The target was a flagellar FlbD family protein from Eubacteriales.

Target sequence: MIQLTGMDNKVFIINAEMIERLESMPETLITLINGKRVLVQEGIDVVRCRIIDYRRAVNGVRRRYCAPAR

Starting nanobody, numbered sequentially along the chain: QVQLQESGGGLVQAGGSLRLSCAASGSTSSIYLMGWYRQAPGKEREFVATISRRGSTYYADSVKGRFTISRDNAKNTVYLQMNSLKPEDTAVYYCAVLSAFFDFSSSSVRYWGQGTQVTVSS

Modelled complex:
């Protein structure tokens, strides 16, 4: 699960396993494997790093790969 | 609790242009995506274009390069500039506010406008 911020400034948590594709526009566009899309305020590199850190945590790796974003 | 008011429809010759407007009122602070759908006689409503509050745009393949969506956030208004119009663009055009999680189908629309007729004659 990863936390993201919608364009309405609302925080939400999504299943990172559902993410098919990331695209950078003015916003980061997340395309889910079920065909739904969401725009988020986090930059594409921030989202990518949160996905990586989630996968590392699931596999028992304690140290973060990416620095925390502000 | 969001009201959408379209304007700018009408009759135009093929190859001509029209500009549609849609003003949103009510609880507008939560509006994520605004856009346009259209319904030709005997067909289902289909996606035309959307624009986010920050300017990200998405177009149906059938209108790419001819239609441009824009918005004025201060007025909560979205515009559709339609150029190089074809008879197959004839439809009722609906302003829409989409869900935060969306797939461009009409089921992703939270609020609809009342519609404005666009007729393109040959």
């Amino acid at each position: 699960m990863i936390q993201l911020t919608g364009m309405d400034n609302k925080v939400f948590i999504i299943n990172a396993e559902m993410i098919e594709r990331l695209e950078s526009m003015p916003e980061t566009l997340i395309t889910l494997i079920n065909g739904k899309r969401v725009l988020v305020q986090e930059g594409i590199d921030v989202v990518r790093c949160r996905i990586i850190d989630y996968r590392r945590a699931v596999n028992g790796v304690r140290r973060r790969y990416c620095a925390p974003a502000r | 609790q969001v009201q959408l008011q379209e304007s700018g429809g009408g009759l135009v010759q093929a190859g001509g242009s029209l500009r549609l407007s849609c003003a949103a009122s009510g609880s507008t602070s939560s509006i994520y995506l605004m856009g346009w759908y259209r319904q030709a006689p005997g067909k289902e409503r289909e996606f035309v274009a959307t624009i986010s509050r920050r300017g990200s745009t998405y177009y149906a393949d059938s209108v790419k390069g001819r239609f441009t969506i824009s918005r004025d956030n201060a007025k909560n208004t979205v515009y559709l500039q339609m150029n190089s119009l074809k008879p197959e663009d004839t439809a009722v055009y609906y302003c829409a506010v989409l869900s935060a999680f969306f797939d461009f189908s009409s089921s992703s629309v939270r609020y609809w406008g009342q519609g404005t007729q666009v007729t393109v004659s040959s």

All structures and outcomes described here were computed rather than measured.

The first round made the CDR2 edit S52A, which left predicted affinity essentially unchanged and was not kept. The binder's Ser52 had hydrogen-bonded to target Glu27, which alanine only grazed. Binder Ser56 gained hydrogen bonds to the same glutamate, perhaps compensating.

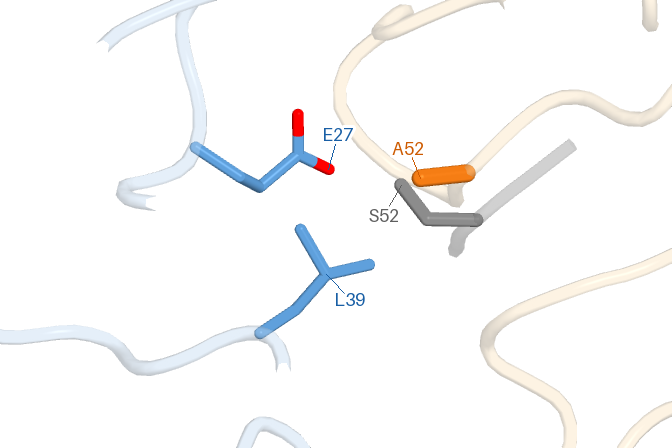
S52A beside target Glu27 and Leu39, with the old side chain gray, the new one orange and target residues blue. Each close-up shows one of several predicted models, with close polar atoms joined by dashes; the description keeps to bonds found in a majority of the models.

In round two, G55R+F102D came out behind in the prediction. Binder Gly55 had lain at the edge of target Glu27, while Phe102 in CDR3 had rested against target Arg37 and shared a backbone hydrogen bond with it. The variant could not be placed reliably, so loss of the aromatic contact was only a possible cause.

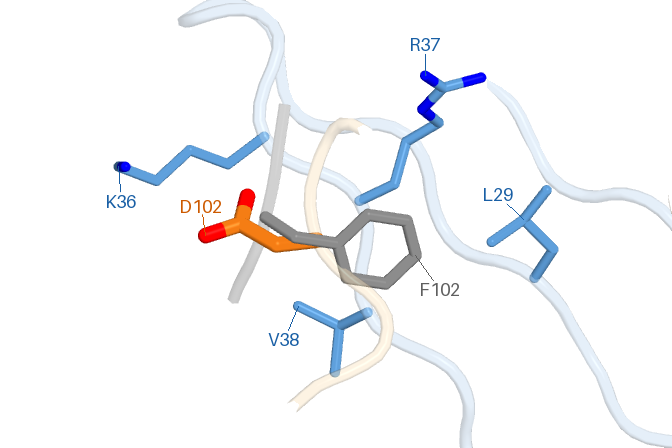
F102D near target Leu29, Lys36, Arg37 and Val38.

Round three tried F102W, and predicted affinity increased. Tryptophan kept both interactions with target Arg37 and also reached Leu29, Val38 and Leu39, its larger ring probably covering more of these largely nonpolar strands. This variant became the parent sequence, the basis for further edits.

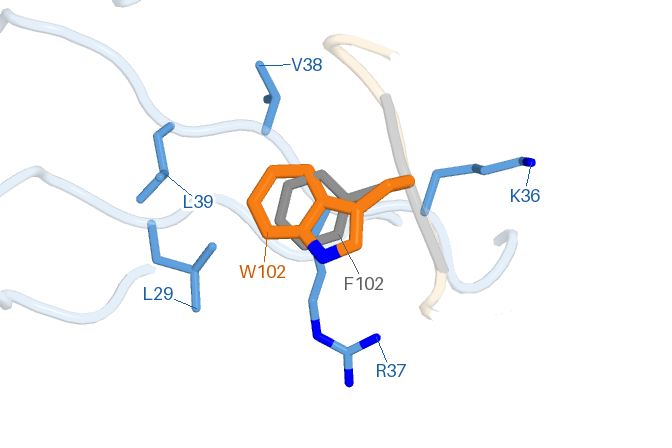
F102W with target Leu29 and Lys36 through Leu39.

With F101W in round four, computed binding held level, and the parent sequence stayed. Like the binder's Phe101, tryptophan lay against target Phe12, Ile14, Leu32 and Val38. The extra bulk found no new partners in this hydrophobic patch.

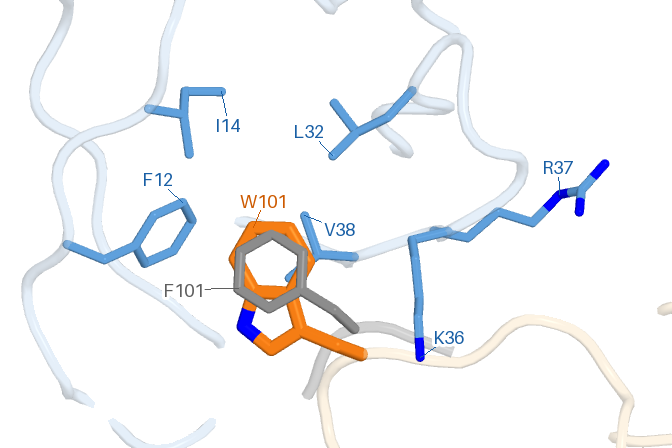
F101W among target Phe12, Ile14, Leu32 and Val38.

Round five combined Y32F+W102G, and computed binding went down sharply, leaving no dependable model of the complex. Binder Tyr32 in CDR1 had touched target Met7 and hydrogen-bonded to the Leu39 backbone. The edits removed both its hydroxyl and the entire ring of binder Trp102, and either loss could have mattered.

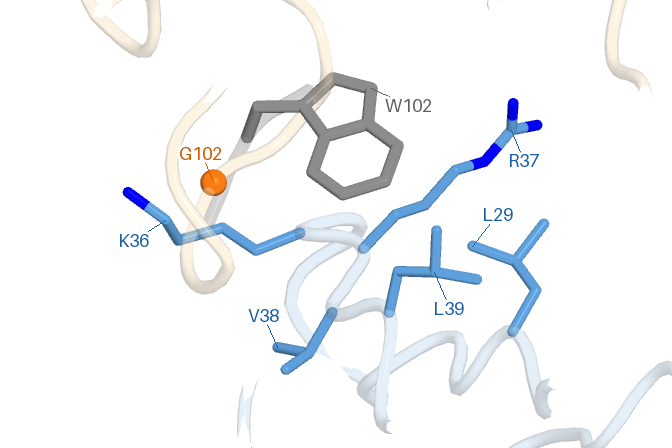
W102G with target Leu29 and Lys36 through Leu39.

L33F+F104K, in round six, was expected to reduce affinity greatly. Binder Leu33 had only brushed target Leu39, and binder Phe104 had leaned on target Arg37. Lysine beside arginine might have caused repulsion, or the new ring crowding, but the variant's placement was too uncertain to tell.

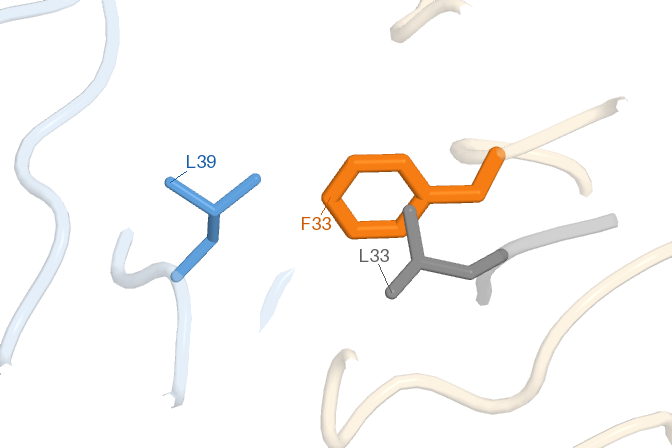
L33F beside target Leu39.

Round seven introduced R53F+W102S, which fell far behind in the prediction and had no settled binding mode. Binder Arg53 had made only glancing contact with target Met7 and Asp8. Trading the broad Trp102 ring for a small polar group seemed the likelier cause, although the edits were not separated.

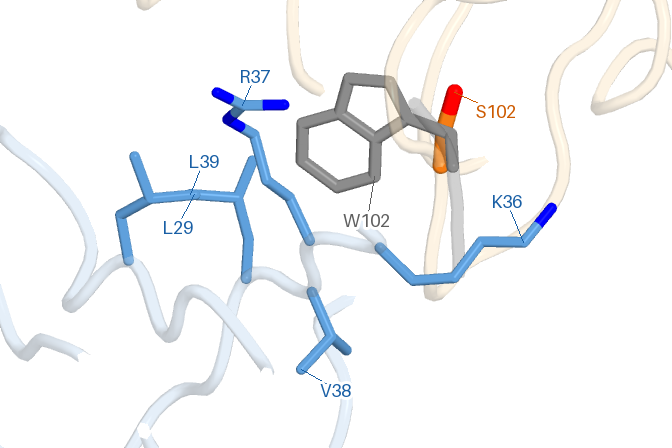
W102S, overlaid on the parent sequence's pose, near target Leu29 and Lys36 through Leu39.

Predicted affinity decreased with A100D+F101D in round eight, and no reliable complex emerged. Binder Ala100 had scarcely met target Arg37 and Val38, whereas Phe101 had occupied the hydrophobic patch. Burying a carboxylate there would presumably have been costly, since charged groups give up water reluctantly.

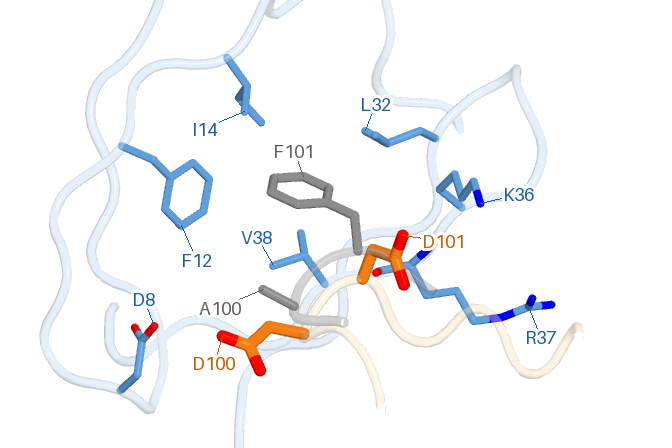
A100D+F101D, overlaid on the parent sequence's pose, near target Asp8, Phe12, Ile14, Leu32 and Val38.

In round nine, S56R+F101N lowered computed binding steeply. The edits replaced the binder serine that hydrogen-bonded to target Glu27 and put a polar amide where Phe101 had met nonpolar side chains. Arginine could in principle pair with glutamate, but no trustworthy structure supported this.

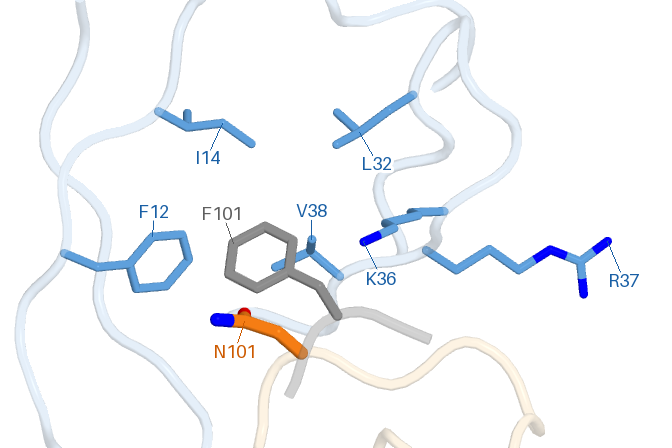
F101N among target Phe12, Ile14, Leu32 and Val38.

Round ten tested F101Q alone, and predicted affinity decreased greatly. The binding geometry became uncertain, but the single edit showed that this parent sequence was sensitive at position 101. Glutamine was probably too polar to replace a ring against target Phe12, Ile14, Leu32 and Val38.

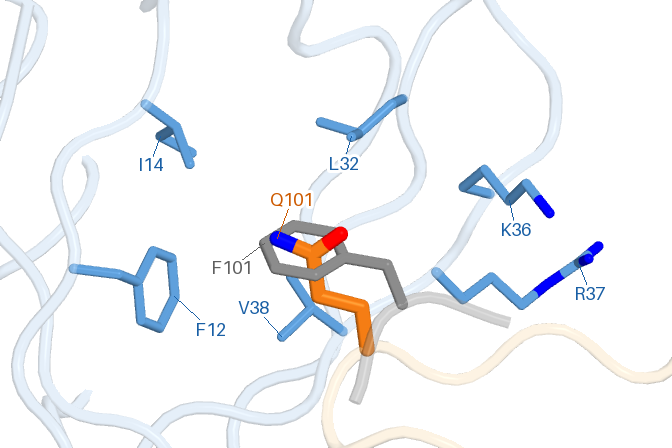
F101Q, overlaid on the parent sequence's pose, among target Phe12, Ile14, Leu32 and Val38.

D103T+F104L came out behind in the prediction in round eleven. Binder Asp103 had formed a salt bridge with target Lys36, which neutral threonine could not reproduce. The contact between binder Phe104 and target Arg37 was also at stake, and without a reliable structure the cause remained open.

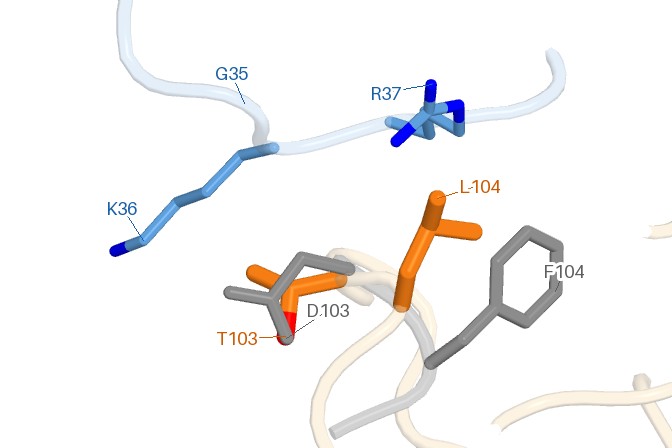
D103T+F104L beside target Gly35, Lys36 and Arg37.

Round twelve's S56N+F101I was expected to reduce affinity substantially, and the binder's position was poorly defined. Isoleucine preserved hydrophobicity, but its branched shape may have suited the patch less than a flat ring did. Asparagine may also have disturbed the hydrogen bond to target Glu27.

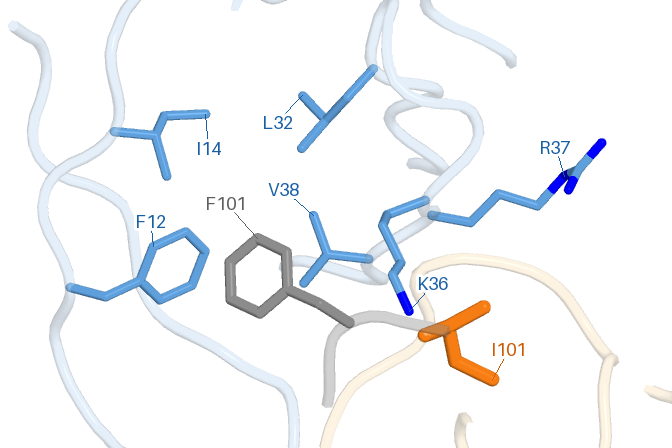
F101I, overlaid on the parent sequence's pose, among target Phe12, Ile14, Leu32 and Val38.

In round thirteen, F101L made computed binding go down, again without a convincing arrangement of the complex. The loss was milder than with glutamine, suggesting that in this parent sequence a nonpolar side chain only partly replaced the ring on the hydrophobic patch.

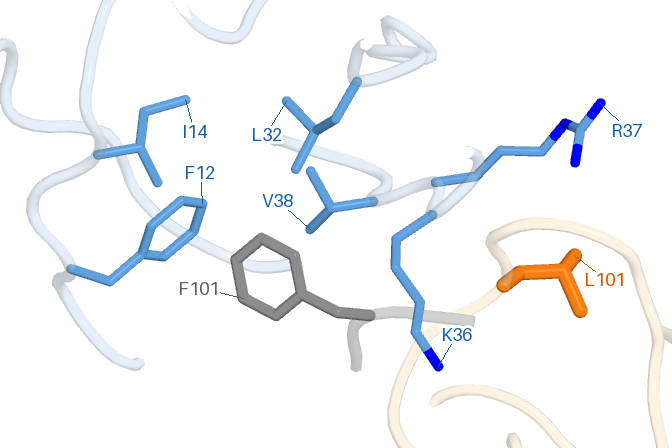
F101L, overlaid on the parent sequence's pose, among target Phe12, Ile14, Leu32 and Val38.

Round fourteen's A100L+F104G was expected to enhance affinity, and both edits entered the parent sequence. Binder Leu100 reached target Met7 and Asp8, where alanine had made little contact anywhere, while Gly104 gave up the contact with target Arg37. Elsewhere, binder Tyr32 gained a hydrogen bond to target Glu27, and binder Tyr58 and Phe101 lost touch with target Met25 and Leu32, respectively. The new contacts plausibly outweighed the losses, though neither edit was tested alone.

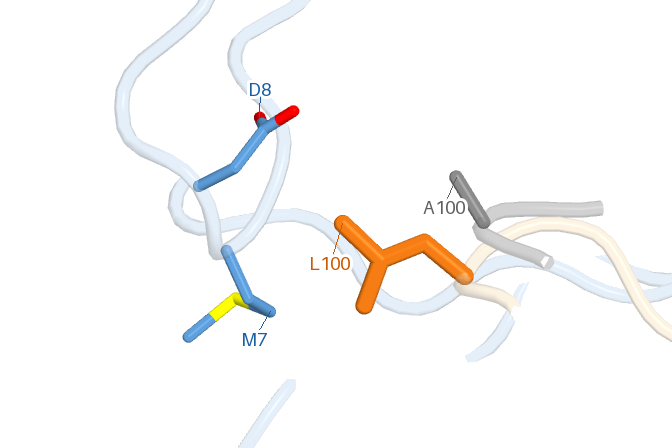
A100L beside target Met7 and Asp8.

Y58F+F101L, in round fifteen, came out far ahead in the prediction and was carried forward. Binder Tyr58 had touched and hydrogen-bonded to target Arg37; without the hydroxyl, Phe58 settled against nonpolar Met25 and Leu29 instead. Binder Phe101 had by then retained only target Phe12 and Val38, and Leu101 lay along target Lys36. Since F101L alone had lowered predicted affinity earlier, either the reorganized interface now accommodated leucine or Y58F more than offset its cost.

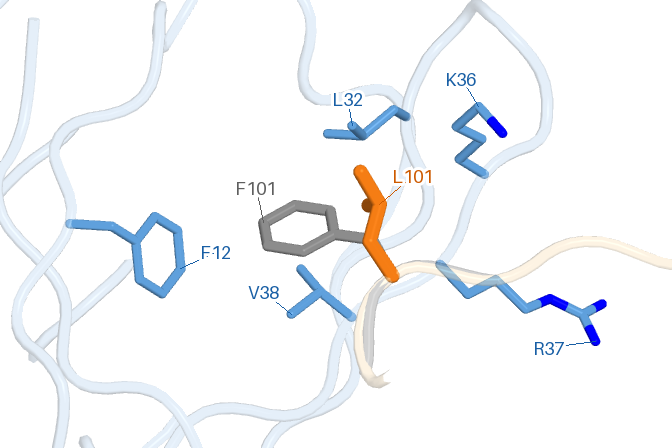
F101L near target Phe12, Leu32, Lys36, Arg37 and Val38.

Round sixteen made Y32V, and predicted affinity decreased. Valine still touched target Met7 and added Asp8, but lost the tyrosine's contact and hydrogen bond with target Glu27. A short nonpolar side chain apparently could not span the two loops.

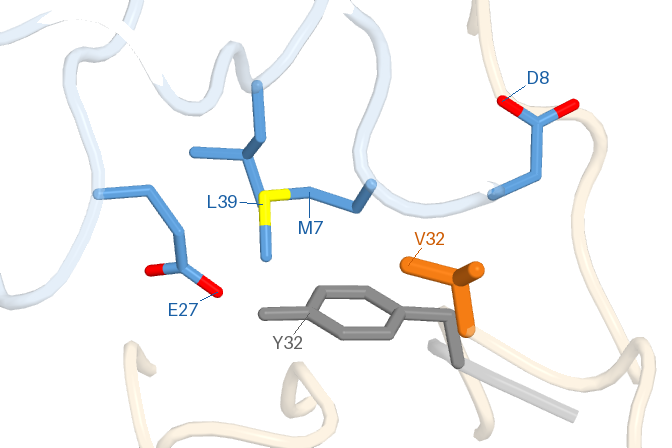
Y32V with target Met7, Asp8, Glu27 and Leu39.

With W102Q in round seventeen, computed binding went down sharply, and the binder could not be positioned with confidence. Trp102 had covered target Arg37, Val38 and Leu39. Glutamine could in principle have kept the backbone hydrogen bond to Arg37, so the loss pointed to the ring itself.

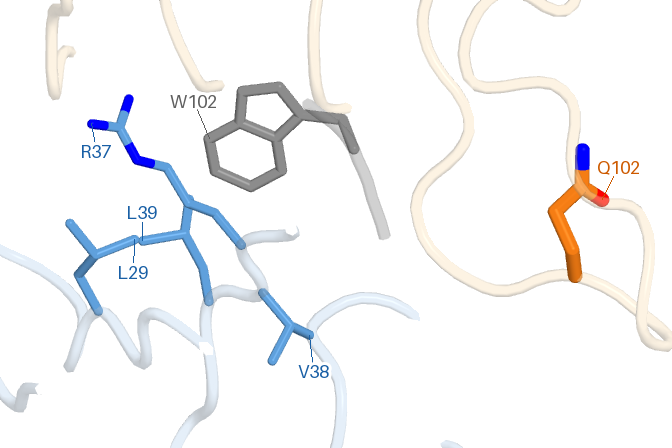
W102Q, overlaid on the parent sequence's pose, near target Leu29, Arg37, Val38 and Leu39.

The best design was that of round fifteen, carrying Y58F+A100L+F101L+F102W+F104G. Its interface was confidently modelled, and its predicted affinity was far above that of the starting nanobody.

Final sequence: QVQLQESGGGLVQAGGSLRLSCAASGSTSSIYLMGWYRQAPGKEREFVATISRRGSTFYADSVKGRFTISRDNAKNTVYLQMNSLKPEDTAVYYCAVLSLLWDGSSSSVRYWGQGTQVTVSS

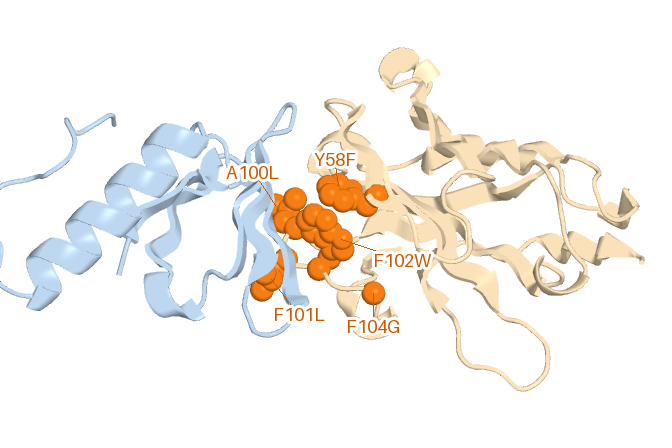
The final complex, with the target pale blue, the binder pale orange and side chains that differ from the start as orange spheres.

Overall, the predictions favored a large aromatic residue at binder position 102, preferably tryptophan, covering the target strand from Arg37 to Leu39 while their backbones hydrogen-bonded. They also favored hydrogen-bond donors around target Glu27, supplied by binder Tyr32, Ser56 and the more dispensable Ser52. The best design set nonpolar Phe58 against target Met25 and Leu29, Leu100 against target Met7 and Asp8, and acidic Asp103 against target Lys36, although these three positions were only tested in paired edits. Binder position 101 called for a hydrophobic side chain: aromatic when it occupied the patch around target Phe12, with leucine favored only alongside Phe58, Leu100 and Gly104. The predictions argued against polar or charged residues at 101, small or polar residues at 102, and shortening Tyr32 to valine.